The surface that this binder covered on archaeal 30S ribosomal protein S8 combined short strands, a run of loops and the edges of helices, with hydrophobic side chains lying among lysines and arginines. The binder, a 74-residue miniprotein, met it with its first two helices. All structures and outcomes here were computed rather than measured, with each mutation judged from the predicted interface.

Target sequence: MDILSDALNIIRVHKNAGKSECRVHSNKITGEVLKIMQREGYIGQFEQVTEGPSVYFVVKDIGPINDCGTIKPRAPLKAVDVSKAEEQYLPSKDFGVLIITTPKGIVTNKEIKDLKSGGRLVAFIY

Starting binder sequence: DDETYEDLKLFVELIVEEDVEENGDGGIDDIEGDIEEEVLEMARENGVPPDEVREVFREVLREYRYRRRLLEQQ

Predicted starting complex, target first:
């Protein structure tokens, strides 16, 4: 069971249903992805809450998301191939974001161009 | 540099998860060396010292094997 995949699906379904708030299960990768989504304007605030044995993120103000999801398999991505990945997963070159894991953190497709490093594709949001 | 360690650990965890799933009927033991080589190569490209990578890799493997043992005893 993949917590990040479930989280992005919950956000997408709630957005499509016209809901502004949702709860998703907490883990490290999901938290890092939510930080990027907030930074890029796809969601508003989120906070971590504990209810019994479970830890959740409460996501508020689900914003203008057309689609989002995880990329499986988490394919290796070389810095030189970032533009090809943008064409494959995003509607256009400058619309949306790719989430990429690197040894120095979770970054976007724009940020990885500055790092001149590779990583693995994790998710898309547009 | 606690943040740096956690970033590297998350990276290694995600690679281990993905590569083991892709290995199908095999387990982590069959591909451990291949995964370590992959992680070292990617980390080197990012300027991460190999000793730090090996330390993180050992920790991630230990945690992965522990969780697998618990699932197998259900």

The first design changed I to F at position 15, E to R at position 18 and E to D at position 21. Binder I15 had rested on target R120, E18 had touched target P73 and held R74 by both side chain and backbone, and E21 had grazed target K72. Predicted binding became far looser. No reliable pose emerged, though placing arginine opposite arginine may have contributed.

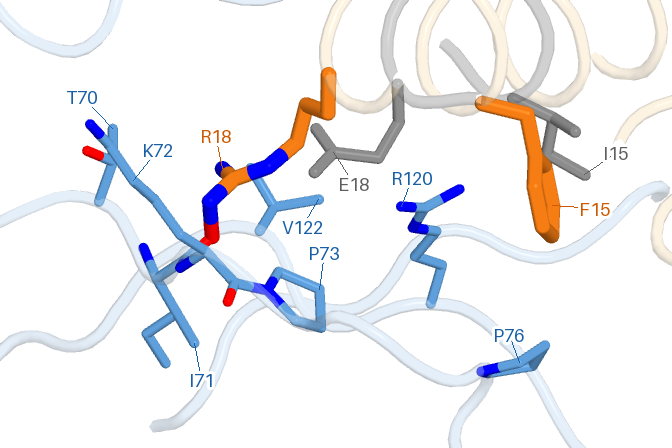
E to R at position 18 and I to F at position 15 near target K72, P73 and R120, with old side chains gray, new ones orange and target residues blue. Throughout, dashed lines are the polar contacts of just the one model drawn; the description keeps to bonds found in a majority of the models.

Next came D to N at position 7 and A to L at position 43. Binder D7 had lain against target K104 and G105, while A43 just reached target P103. Compared with the parent sequence, still the starting one, the pair was predicted to reduce affinity. N7 hydrogen-bonded to the target's K104 backbone and L43 settled on P103, but these gains may have been outweighed by losses elsewhere, including the salt bridge from binder E17 to target R74.

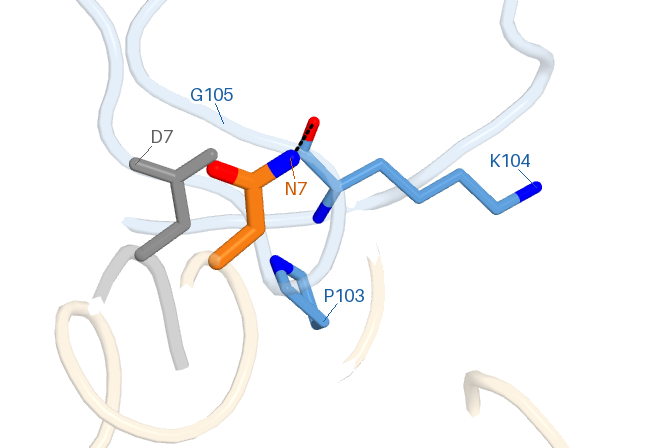
D to N at position 7, beside target P103, K104 and G105.

The third design changed F to I at position 11, L to R at position 14 and E to M at position 18. On the target, F11 had covered T101 through P103, L14 had touched I29 and T101, and E18 had paired with R74. With these mutations, the modelled hold loosened greatly. The binder could not be placed with confidence, perhaps because a charge had entered its hydrophobic face just as a salt bridge was removed.

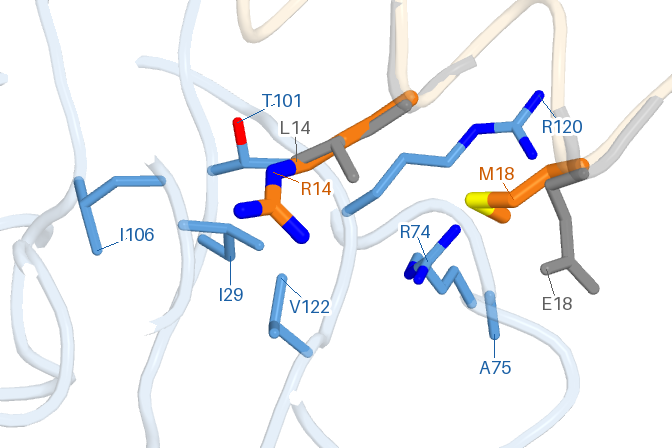
E to M at position 18 and L to R at position 14, overlaid on the parent pose near target I29, R74 and T101.

Another design combined E to R at position 18 with E to S at position 38, replacing salt-bridge partners of target R74 and R120, respectively. Computed binding was much weaker, with no dependable pose. Both target arginines probably favored acidic neighbors, although the mutations were not tested separately.

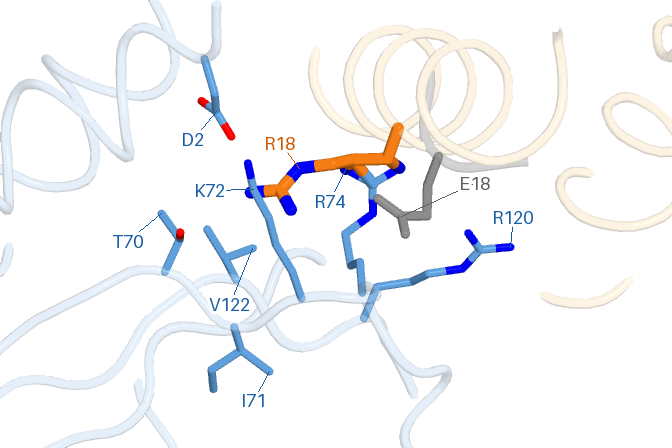
E to R at position 18, among target K72, R74 and R120.

The fifth design changed F to L at position 11, E to A at position 17 and E to L at position 18. The phenylalanine had lain over target T101 through P103, and both glutamates had bridged to target R74. Predicted affinity fell sharply. No pose was trustworthy, so lost charge pairing and a smaller hydrophobic side chain were only plausible causes.

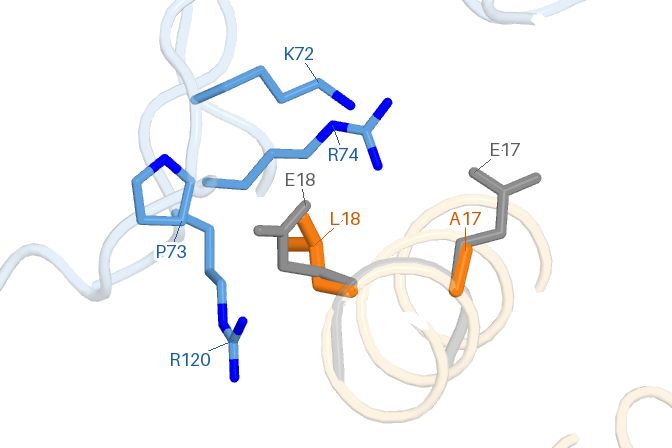
E to L at position 18 and E to A at position 17, overlaid on the parent pose near target P73 and R74.

Then came Y to F at position 5, M to E at position 42 and N to Y at position 46. Binder Y5 had made no lasting contact, M42 had touched target G119, and N46 had met target P103 while hydrogen-bonding to K104 and S117. The modelled hold tightened, and this became the parent sequence. Y46 spread across target T102, P103, K104, L115, S117 and G118, hydrogen-bonding to the G118 backbone. E42 formed a salt bridge with target R120 as binder D19 lost its own, and F5 stayed clear. The broad ring and new charge pair probably mattered, but their shares could not be separated.

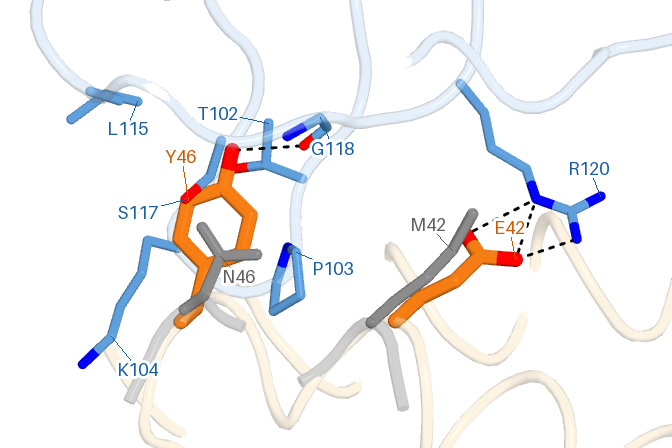
N to Y at position 46 and M to E at position 42, with target P103, L115, G118 and R120.

The seventh design changed L to Y at position 14, which had contacted target I29 and T101, and Y to L at position 46, which had spanned the target loops bearing P103 and G118. Binding was predicted to be far looser. Y14 reached target R74, R120 and V122 but left I29, while L46 gave up target T102, L115 and G118. Leucine seemingly covered too little of that surface, and the bulkier Y14 may also have shifted the first helix.

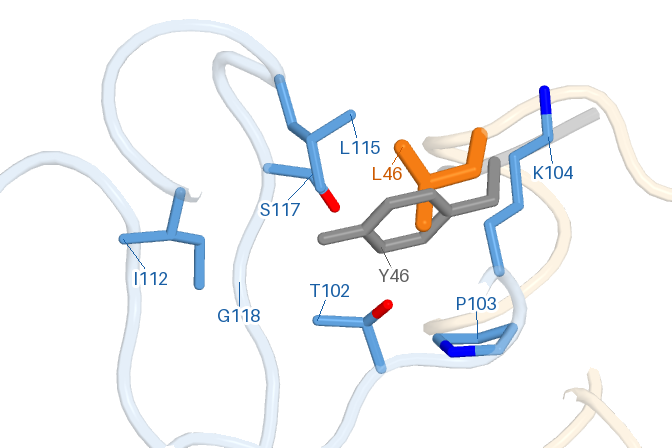
Y to L at position 46, with target P103, K104, L115 and S117.

The next changed I to R at position 15, E to K at position 21 and E to L at position 42. In the parent sequence, I15 had leaned on target R120, while E21 and E42 had bridged to target K72 and R120. Computed affinity dropped steeply, leaving no convincing pose. Making the binder more positive opposite these basic residues likely caused repulsion.

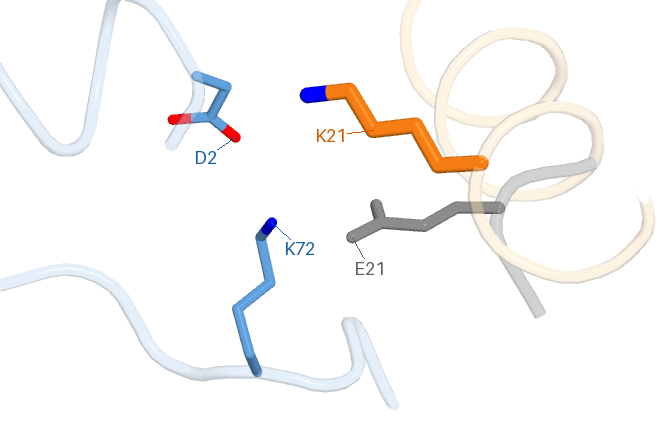
E to K at position 21, overlaid on the parent pose near target D2 and K72.

E to F at position 38 and Y to F at position 46 replaced a salt-bridge partner of target R120 and the tyrosine bonded to the target's G118 backbone. With both present, the predicted hold weakened greatly. The placement was uncertain, so the missing charge, the missing hydroxyl or both could have been responsible.

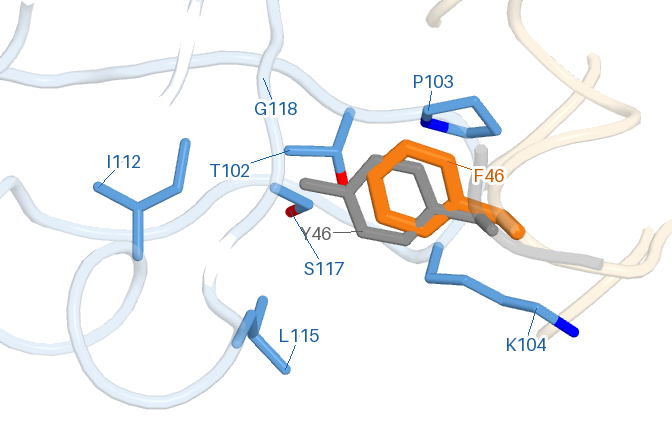
Y to F at position 46, near target P103, S117 and G118.

The tenth design changed T to D at position 4, D to R at position 7 and V to I at position 48. Binder T4 had lacked a steady contact, D7 had lain on target K104 and G105, and V48, in a loop, had brushed target P103 and K104. Predicted binding grew tighter, and all three mutations were carried forward. I48 now sat against P103 and K104, R7 kept the aspartate's neighbors, and D4 stayed off the target. Isoleucine's extra methyl group may have filled a gap, though no design isolated it.

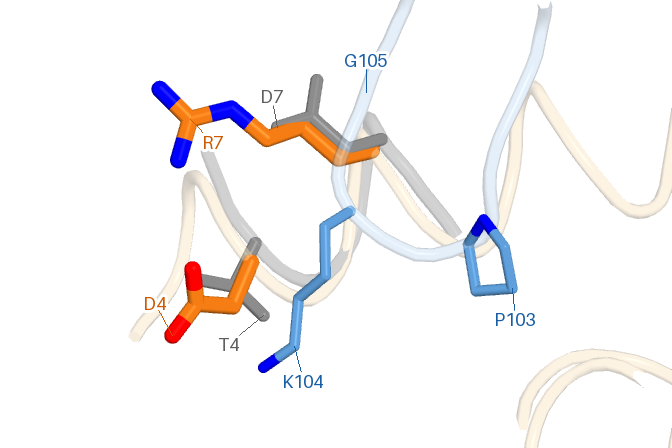
D to R at position 7 and T to D at position 4, with target P103, K104 and G105.

R to Q at position 7 came with E to L at position 45. Binder R7 had rested on target K104 and G105, and E45 had made a backbone hydrogen bond with target S117. Against the new parent sequence, the pair was predicted to lower affinity. Q7 retained its neighbors, whereas L45 only skimmed S117, suggesting poorer seating on that target loop.

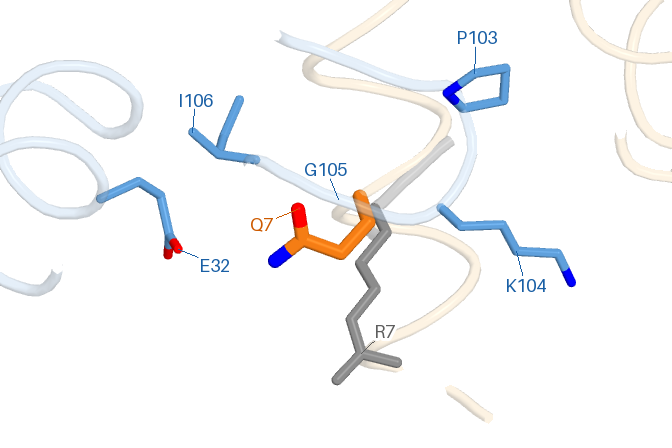
R to Q at position 7, near target E32, K104 and G105.

The twelfth design changed F to L at position 11, L to Q at position 14 and I to P at position 15. Together, the old side chains had covered target I29, T101 through P103, and R120. The modelled hold became much looser, and no pose was reliable. Proline may have disrupted the helix while the other mutations thinned its hydrophobic face.

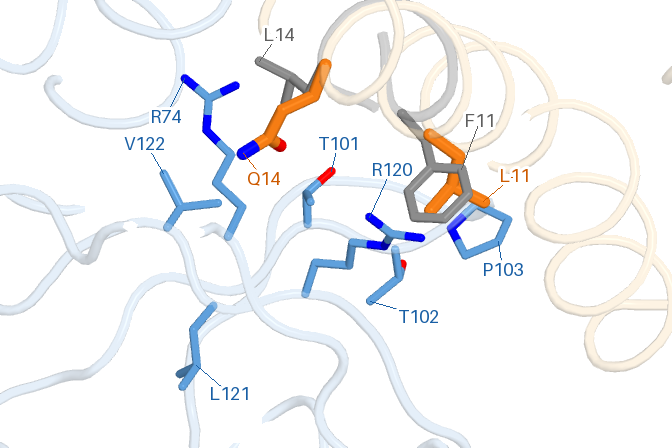
L to Q at position 14 and F to L at position 11, overlaid on the parent pose near target R74, T101 and P103.

Another changed E to R at position 18, E to N at position 21 and E to W at position 42. Binder E18 had contacted target P73 and R74, E21 had grazed target K72, and E42 had paired with target R120. Computed binding was far weaker. W42 lay against target P76, G118 and G119, N21 made no steady contact, and R18 approached R120. That target arginine had lost an acidic partner and acquired a positive neighbor, which probably outweighed the new packing.

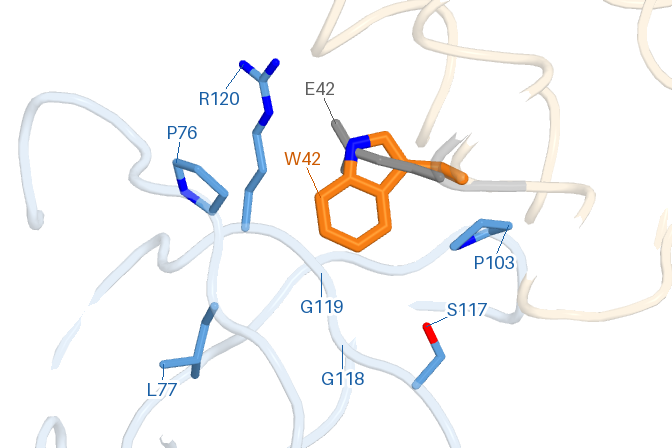
E to W at position 42, among target P76, G118, G119 and R120.

E to D at position 6 and E to Y at position 17 altered the binder's salt-bridge partners for target K28 and R74, respectively. Predicted affinity declined. D6 made only a backbone hydrogen bond with K28, and Y17 found no lasting contact, suggesting that charge pairing at one or both sites had been useful.

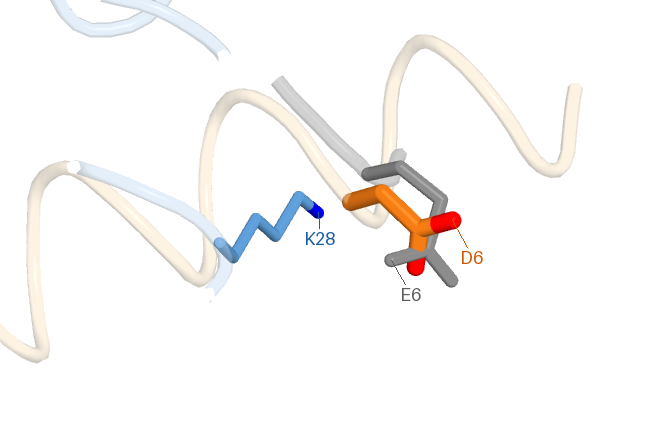
E to D at position 6, beside target K28.

The fifteenth design changed E to I at position 6, K to E at position 9 and E to R at position 18. Binder E6 had bridged to target K28, K9 had lacked a steady contact, and E18 had met target P73 and R74. The computed hold loosened greatly. E9 took over the K28 bridge as I6 lost contact. R18 preserved the glutamate's contacts but sat near target R120, and binder E17 lost its bridge to R74, again pointing to unfavorable charge.

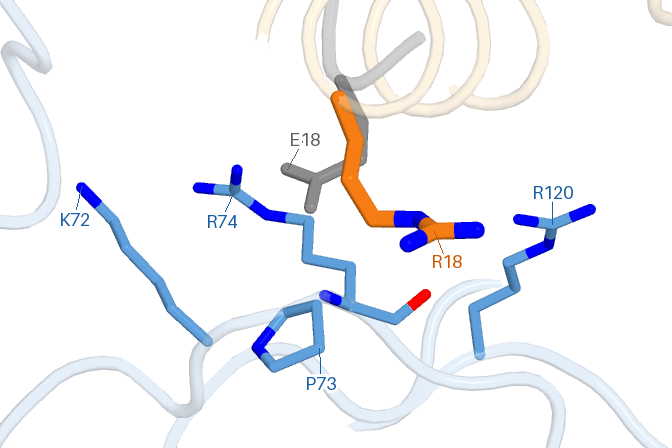
E to R at position 18, with target P73, R74 and R120.

E to D at position 18 was paired with D to R at position 34. In this parent sequence, E18 had touched target P73 and R74 and bonded to the R74 backbone without a salt bridge, while D34 had no steady contact. Predicted binding tightened, and both mutations were kept. D18 formed a salt bridge with R74, binder L14 gained packing against that arginine, and R34 stayed off the target. The shorter acid may have positioned its charge better, although an indirect effect of R34 remained possible.

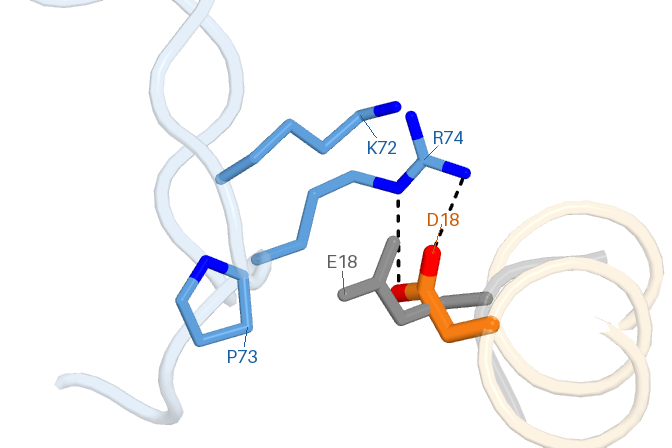
E to D at position 18, with target K72, P73 and R74.

That design was the best overall, with a confidently modelled interface and predicted binding far better than at the start. It carried the new binder residues D4, F5, R7, D18, R34, E42, Y46 and I48.

Final binder sequence: DDEDFERLKLFVELIVEDDVEENGDGGIDDIEGRIEEEVLEEAREYGIPPDEVREVFREVLREYRYRRRLLEQQ

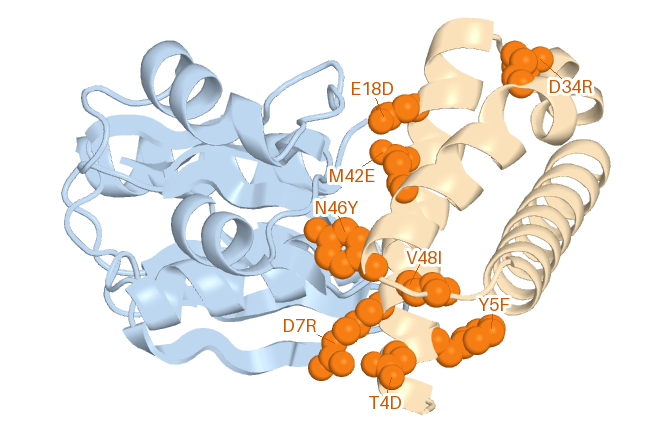
The final complex, with the target pale blue, the binder pale orange and side chains that differ from the start as orange spheres.

Taken together, the predictions favored a hydrophobic center bordered by acids, though every design changed several positions at once. On the binder's first helix, L8, L10, F11 and L14 covered the target patch of I29, T101 through P103, and I106, with I15 against target R120. The target loops around P103 and G118 appeared to suit tyrosine at binder position 46, offering both a ring and a hydroxyl, with isoleucine nearby at 48 and glutamate at 45. Around this center, the favored binder had glutamate at 6 for target K28, glutamate at 17 and aspartate at 18 for target R74, and glutamates at 38 and 42 for target R120. The predictions argued against shrinking the aromatic residues at 11 and 46, putting polar residues or proline into the hydrophobic face, stripping away those acids and, most consistently, placing arginine at binder position 18.